# Antibody Fv mutants at the helical face of a RelE/ParE family toxin

The starting design was an antibody Fv that sat across the helices of a type II toxin-antitoxin system RelE/ParE family toxin from Comamonadaceae.

Target sequence: MSIRLLELAQTELDEAIAWYAKQAPGLGDAFLIEALKTLRLVEQFPQAWHPLTPQVRRCRLRRFPYSVVYT

Starting design: VH: EVQLVESGGSVVQPGRALRLSCAASGITGKYDFMYWVRQAPGKGLEWLGVIRLRYGTTYYADSVKGRFTISRDNSKNTLYLQMNSLRIEDTAVYYCAKADVEIGPITFNLDVWGQGTTVTVSS VL: QSVLTQPRSVSGSPGQSVTISCTGTSSDVELLLFVSWYQQHPGKAPKFMIYDANKRASGVPDRFSGSKSGNTASLIISGLQAEDEADYYCSSFPEDPVMVFGGGTQLTVL

Computed backbone of the complex, before any changes:
């Protein structure tokens, strides 16, 4: 199963990375890598995460107040 | 097309310093990470450190932390590895490599490598 | 500290299949999320072969494939040819942009 990001989600990701990069050295990179790992976990285990509807699920990032919302 | 060329390898005595360069061309990615990796004679690959080009943040392997420093030229796509307090065990071929980081087809791998530059530390 | 373990050597005859394993020493499922494989011939830089455990890099022959199950990733080379004789390394990213390589596996084609 392959994951595609919506254009708006890509923009949100890039803005969050830039925001965290301004807050502390290395924090933008940490956010990027954790987002990539979360996306990979969703791709590999699509049924493992909290359902919001029968078709929509949520997987939280471990270290940041963001979630991947997917179908 | 991305191309990487290392230079600056030589024969030096223990305790001395040496600076390696990695000339990069064709880098157009949004999430560019540049890596230094070495390989001692007859041994495997060893990661040394990484820099995020956009923000300049660096990370190092414990084996070289405090002795090696990664930096870049602000005006060019040139990456440096400053090696201080060199030891015999630092003898190796030194490679620079670029990580391909993509969100759409989720990837994080070293897709481009230079040909390497050789550092020999001997007394 | 995360470690990737590979067999020191494997061998096979032309036309046969061989499998090279890469096993994490951690039970952390995240260790093998970004498994890649590299081929290295003597005196050459490593060549990027497989990413994401099972996807071939551009220009890599179909006889190279990868898989992952549990805490072990595998590189599978079918239809073995003489030019496949090389060292093979797996890699992963245990934390942030920090990288680790397996110890390498020498493939001999008999």
């Amino acid at each position: 199963m392959s994951i595609r990001l919506l254009e708006l989600a890509q923009t949100e990701l890039d803005e969050a990375i830039a925001w965290y990069a301004k807050q502390a050295p290395g924090l933008g990179d940490a956010f990027l890598i954790e987002a990539l790992k979360t996306l990979r976990l969703v791709e590999q285990f699509p049924q493992a995460w909290h359902p919001l509807t029968p078709q929509v699920r949520r997987c939280r990032l471990r270290r940041f107040p963001y979630s991947v919302v997917y179908t | 097309e991305v191309q990487l060329v290392e230079s600056g390898g030589s024969v030096v005595q223990p305790g001395r310093a040496l600076r390696l360069s990695c000339a990069a061309s064709g880098i157009t990615g949004k999430y560019d990470f540049m890596y230094w990796v070495r390989q001692a004679p007859g041994k495997g690959l060893e990661w040394l450190g990484v820099i995020r080009l956009r923000y300049g943040t660096t990370y190092y392997a414990d084996s070289v932390k405090g002795r090696f420093t990664i930096s870049r030229d602000n005006s060019k796509n040139t990456l440096y590895l400053q090696m201080n307090s060199l030891r015999i065990e630092d003898t190796a071929v030194y490679y620079c490599a670029k990580a391909d980081v993509e969100i759409g087809p989720i990837t994080f791998n070293l897709d481009v490598w230079g040909q390497g530059t050789t550092v020999t530390v001997s007394s | 500290q995360s470690v990737l373990t590979q067999p020191r050597s494997v061998s096979g005859s032309p036309g046969q299949s061989v499998t090279i394993s890469c096993t994490g020493t951690s039970s952390d499922v995240e260790l093998l999320l970004f498994v890649s494989w590299y081929q290295q011939h003597p005196g050459k830089a490593p060549k990027f072969m497989i990413y994401d455990a099972n996807k071939r890099a551009s220009g890599v022959p179909d006889r190279f494939s990868g898989s992952k199950s549990g805490n072990t990733a595998s590189l599978i080379i079918s239809g073995l040819q003489a030019e496949d004789e090389a060292d093979y390394y797996c890699s992963s990213f245990p934390e942030d942009p920090v990288m680790v390589f397996g110890g390498g596996t020498q493939l001999t084609v008999l």

Residues are numbered sequentially along each chain, not by an antibody scheme. All structures and outcomes described here were computed, and none was tested experimentally.

Heavy-chain K30, Y31 and Y55 lay along the target helix running from Q10 to A21, while heavy-chain F33 and R52 met target D29 on the next helix. Heavy-chain I103, I106 and F108, in CDR-H3, covered a hydrophobic stretch that included target L13, I33, L36 and L39. Light-chain L33 and F34 rested against target K37 and R40, and light-chain E30, D52 and D96 formed salt bridges with target R62, R40 and R63, respectively. This design was the first to serve as the current lead, on which each mutant was built and against which it was judged.

## 1. Heavy-chain F33->Y, Y55->F and V101->H

These edits together were expected to hurt severely. In the current lead, heavy-chain F33 lay against target D29 and L32, Y55 against target I17 and A21, and V101 just grazed target L36. The mutant could not be placed reliably. Added polarity near the target's leucines may have been costly, but no single edit could be blamed.

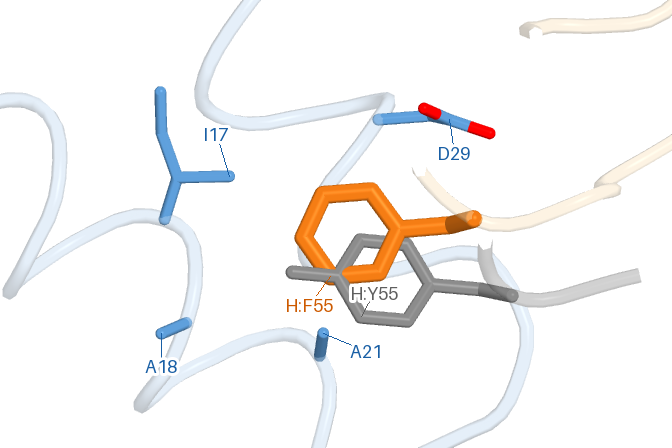
Heavy-chain Y55->F near target I17, A18, A21 and D29, with the old side chain gray, the new one orange and target residues blue. Dashes in these pictures mark polar contacts in a single prediction; only those that persist from model to model count as bonds in the text.

## 2. Heavy-chain F108->Y

This edit was also expected to hurt badly. The CDR-H3 phenylalanine had rested on target I33, and with tyrosine no dependable pose emerged. Since the two differ only by a hydroxyl, the site probably lacked room or a hydrogen-bond partner for that group.

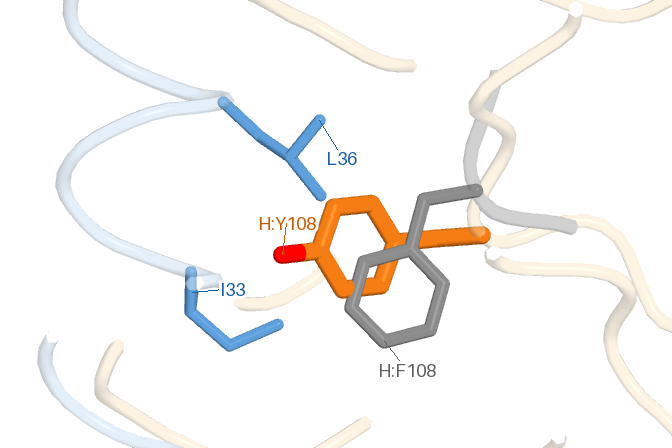
Heavy-chain F108->Y, laid onto the earlier design's pose, with target I33 and L36.

## 3. Light-chain L33->F

Phenylalanine here was expected to hurt. The CDR-L1 leucine had fitted against target L41 and the long side chains of K37 and R40. The mutant's placement was uncertain, perhaps because a rigid ring suited this surface less well than a smaller, branched side chain.

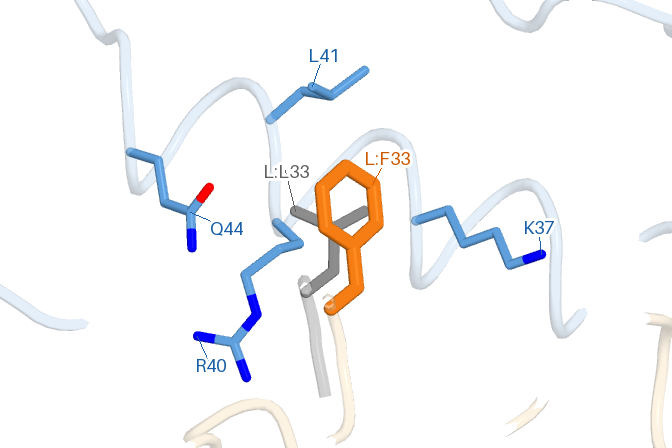
Light-chain L33->F beside target K37, R40, L41 and Q44.

## 4. Heavy-chain Y55->F, I106->L and T107->S

Though conservative, this combination was expected to hurt. Heavy-chain Y55 had covered target I17 and A21, while I106 lay against target I3, L39 and R40 and made a backbone hydrogen bond to R40. Heavy-chain T107 had only brushed that arginine. With no trustworthy pose and several edits at once, the cause remained open.

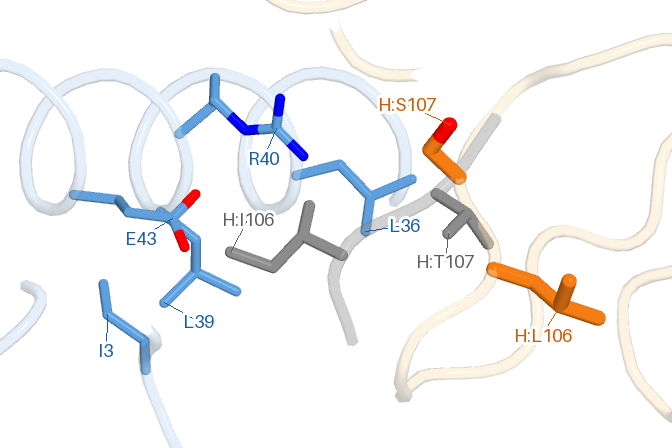
Heavy-chain I106->L and T107->S, laid onto the earlier design's pose, with target I3, L36, L39, R40 and E43.

## 5. Heavy-chain G104->I

This edit was expected to make little difference and was not kept. The CDR-H3 glycine had scarcely reached target I3, whereas isoleucine lay against both I3 and R4. Light-chain E30 gained a salt bridge with target K37, but light-chain D52 came near the like-charged target E43. These effects may have offset one another.

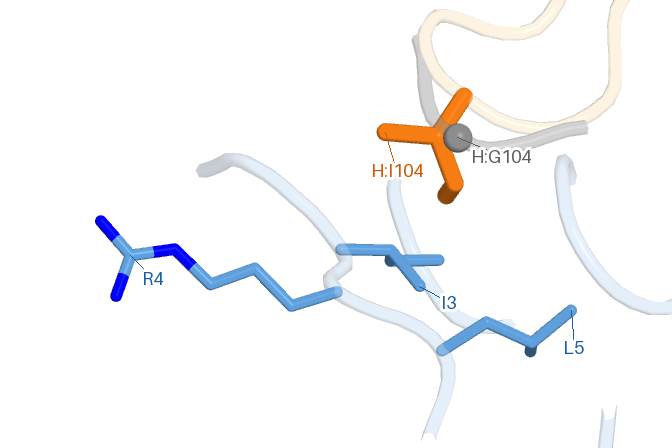
Heavy-chain G104->I beside target I3, R4 and L5.

## 6. Heavy-chain I106->L

Alone, this edit was expected neither to help nor to hurt, and the current lead stood. Leucine stayed against target L39 and R40, exchanged target I3 for L36, and lost the backbone hydrogen bond. Contacts elsewhere were reshuffled without net benefit. The harm in mutant 4 therefore probably involved heavy-chain Y55->F or T107->S.

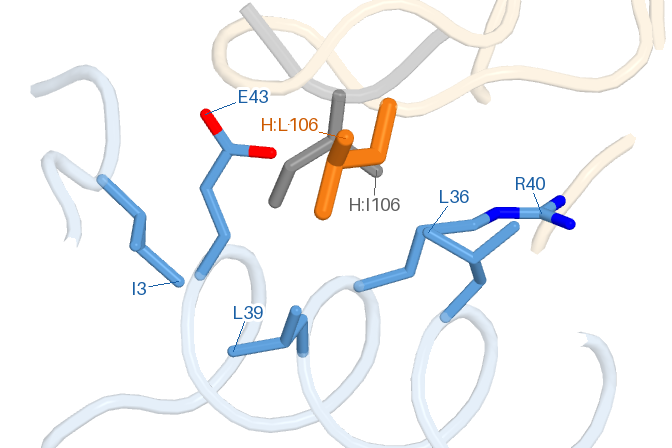
Heavy-chain I106->L among target I3, L36, L39, R40 and E43.

## 7. Heavy-chain I106->Y

Tyrosine was expected to help, and this mutant became the current lead. Unlike isoleucine, it made no lasting contact with the target. Heavy-chain F33 moved from target D29 to I33, and heavy-chain Y55 and T57 settled against D29. Meanwhile, heavy-chain I103 left target L13, and light-chain E30 lost its salt bridge with target R62. These contacts did not readily explain the gain.

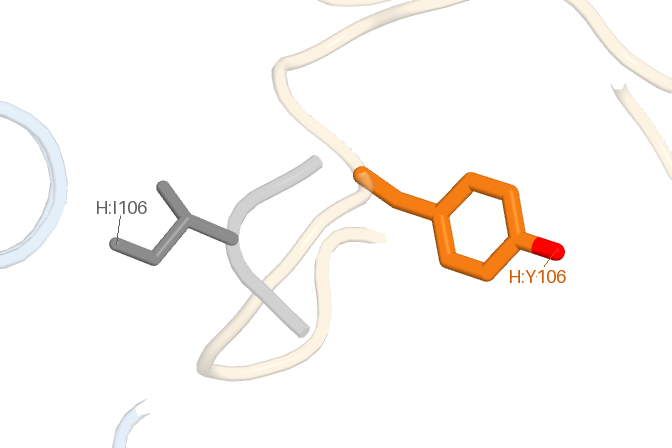
Heavy-chain I106->Y, with the old binder laid onto the new pose and no target residue close enough to be drawn.

## 8. Heavy-chain Y31->K

A large loss was predicted: this edit was expected to hurt. The CDR-H1 tyrosine had hydrogen-bonded to target Q10 and D14 while leaning on L32, and the mutant had no reliable pose. Lysine could in principle pair with D14, but its charge was probably a poor substitute for a ring that served both polar and hydrophobic neighbours.

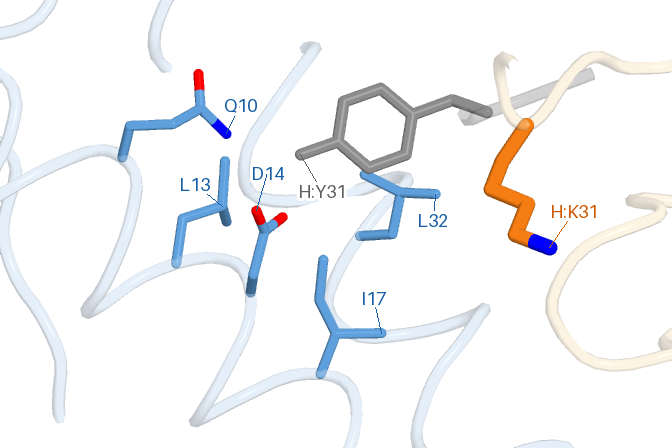
Heavy-chain Y31->K, laid onto the earlier design's pose, with target Q10, L13, D14, I17 and L32.

## 9. Heavy-chain R52->N and Y106->I, light-chain V29->I

The three edits were jointly expected to help and were carried forward into the current lead. The pose shifted. Heavy-chain N52 replaced the arginine's salt bridge to target D29 with a hydrogen bond, and heavy-chain Y59 gained one to the same aspartate, although heavy-chain Y31 lost its bond to target Q10. The restored heavy-chain I106 again met target L39 and R40, with its backbone hydrogen bond. Light-chain I29, like the valine, made no steady contact. The shorter asparagine may have let other groups approach target D29, but its contribution was not isolated.

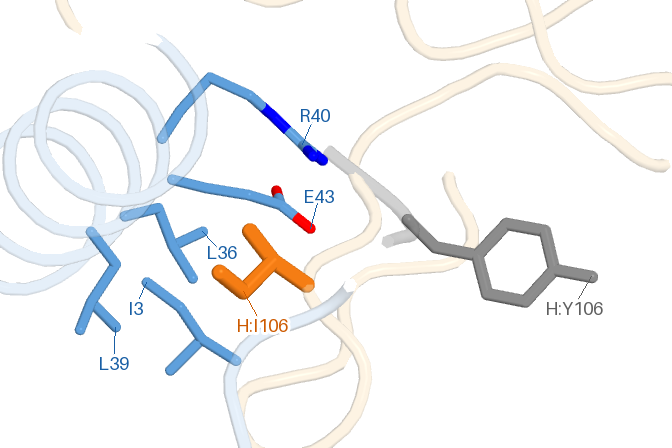
Heavy-chain Y106->I, with the old binder laid onto the new pose, near target I3, L36, L39, R40 and E43.

## 10. Heavy-chain T57->F

This edit was expected to hurt greatly. The CDR-H2 threonine had lightly touched target G26 and D29, where a loop leads into a helix. The mutant could not be positioned with confidence, which suggested that a bulky ring crowded this corner.

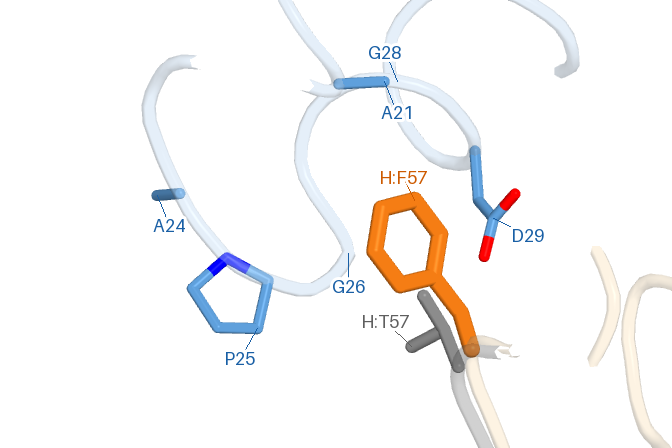
Heavy-chain T57->F, laid onto the earlier design's pose, with target A21, A24, P25, G26, G28 and D29.

## 11. Light-chain L33->W

Tryptophan was expected to hurt. It retained the leucine's contacts with target K37 and L41 but lost that with R40, and light-chain D52 drew close to the like-charged target E43. Together with mutant 3, this implied that the site preferred leucine to a larger aromatic side chain.

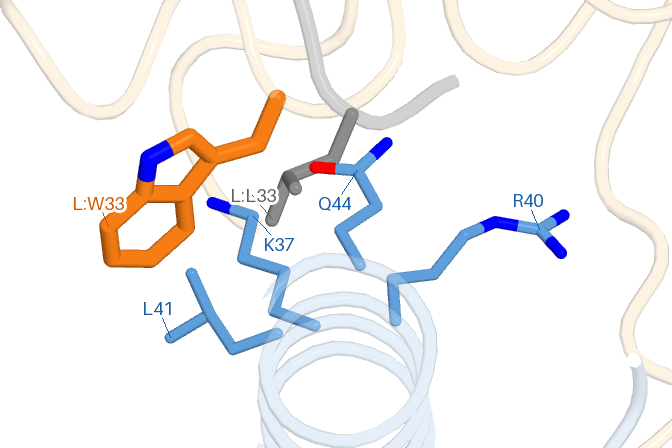
Light-chain L33->W beside target K37, R40, L41 and Q44.

## 12. Light-chain F34->D

Aspartate was expected to hurt markedly. The CDR-L1 phenylalanine had lain across target L36, K37 and R40, and without it no credible pose was found. Although an acid might seem suited to two basic neighbours, the ring probably mattered for covering their aliphatic stems and the leucine.

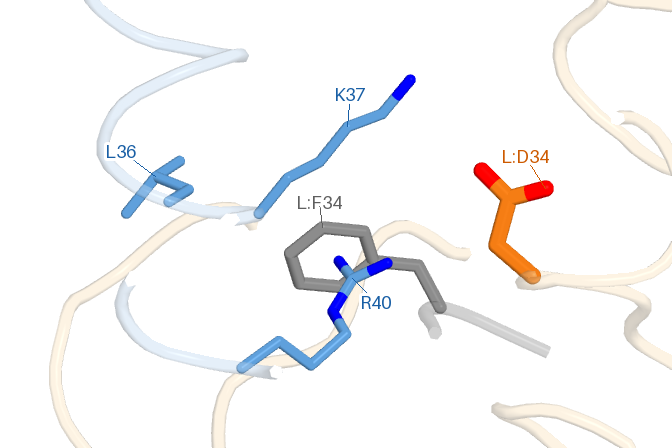
Light-chain F34->D beside target L36, K37 and R40.

## 13. Light-chain F34->S

Serine, too, was expected to hurt severely. It removed the same ring from target L36, K37 and R40, and the pose was again unresolved. Because serine is uncharged, lost hydrophobic bulk was the simplest explanation for both mutants.

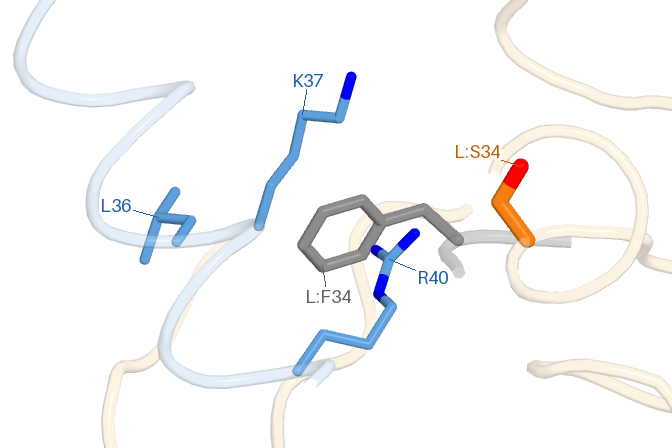
Light-chain F34->S beside target L36, K37 and R40.

## 14. Light-chain P97->L

This edit was expected to help, and the mutant took over as the current lead. Proline in CDR-L3 had only skimmed target D29 and I33, whereas leucine packed against both. Heavy-chain T57 gained contact with target P25 and a hydrogen bond to D29, light-chain I29 reached target L41, and heavy-chain N52 lost its packing against D29. The longer side chain plausibly filled space beside target I33, though a freer loop backbone may also have contributed.

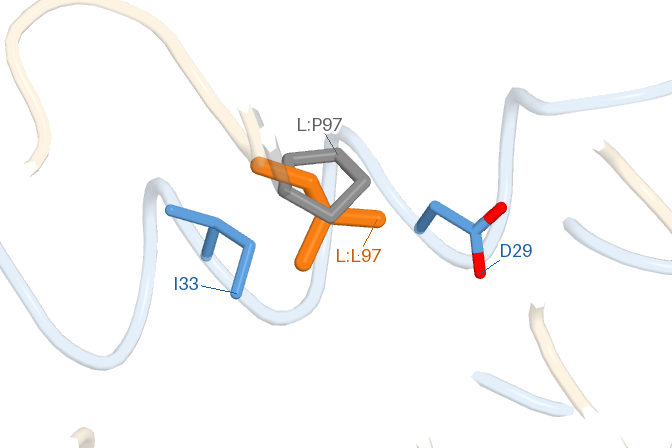
Light-chain P97->L beside target D29 and I33.

## 15. Heavy-chain Y59->R and F108->H, light-chain F34->N

This set was expected to hurt substantially. Heavy-chain Y59 had hydrogen-bonded to target D29, heavy-chain F108 had covered target I33, and light-chain F34 had spanned target L36, K37 and R40. No dependable pose remained. The loss agreed with earlier polar substitutions at both phenylalanines, but could not be divided among the edits.

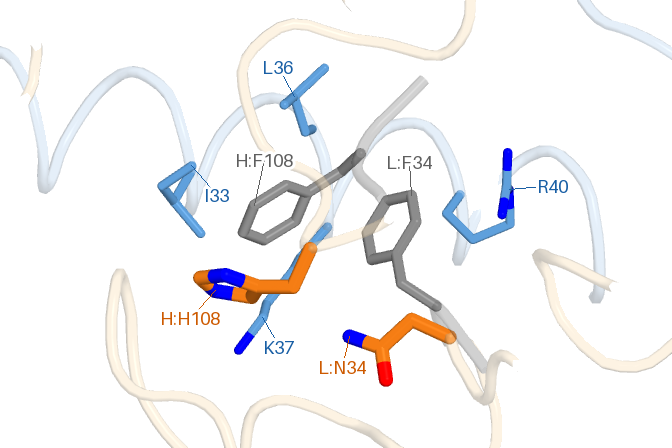
Light-chain F34->N and heavy-chain F108->H, laid onto the earlier design's pose, with target I33, L36, K37 and R40.

## The final design and the target's preferences

Mutant 14 was the best design overall and was predicted to be far better than the start, with moderate confidence in its interface. It carried heavy-chain R52->N and light-chain V29->I and P97->L, while heavy-chain position 106 had returned to isoleucine.

Final design: VH: EVQLVESGGSVVQPGRALRLSCAASGITGKYDFMYWVRQAPGKGLEWLGVINLRYGTTYYADSVKGRFTISRDNSKNTLYLQMNSLRIEDTAVYYCAKADVEIGPITFNLDVWGQGTTVTVSS VL: QSVLTQPRSVSGSPGQSVTISCTGTSSDIELLLFVSWYQQHPGKAPKFMIYDANKRASGVPDRFSGSKSGNTASLIISGLQAEDEADYYCSSFPEDLVMVFGGGTQLTVL

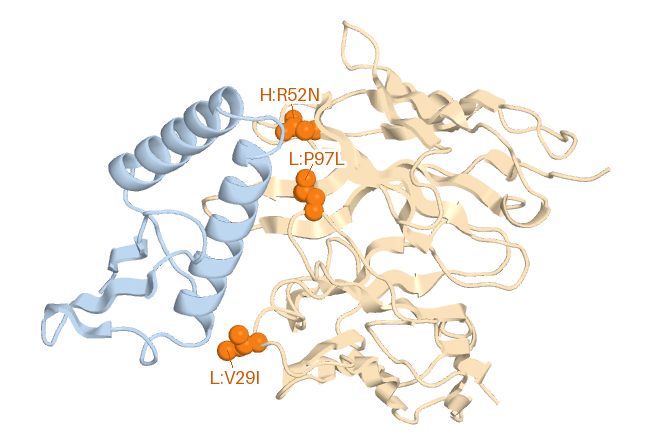
The whole final complex, with the target pale blue, the binder pale orange and side chains that differ from the start as orange spheres.

The predictions favored hydrophobic cover along the target helix from D29 to L41: heavy-chain F108 and light-chain L97 on target I33, light-chain F34 across target L36, K37 and R40, and light-chain L33 beside target L41. On the neighbouring helix, they favored heavy-chain Y31, which combined a hydrogen bond to target D14 with nonpolar packing.

In the final model, target D29 accepted hydrogen bonds from neutral heavy-chain N52, T57 and Y59, and target R62, R40 and R63 paired with light-chain E30, D52 and D96. Most of these partners were not varied individually. Heavy-chain positions 104 and 106 appeared tolerant of substitution.

The predictions argued against small polar residues at light-chain 34, aromatic rings at light-chain 33, phenylalanine at heavy-chain 57, lysine at heavy-chain 31 and even an added hydroxyl at heavy-chain 108.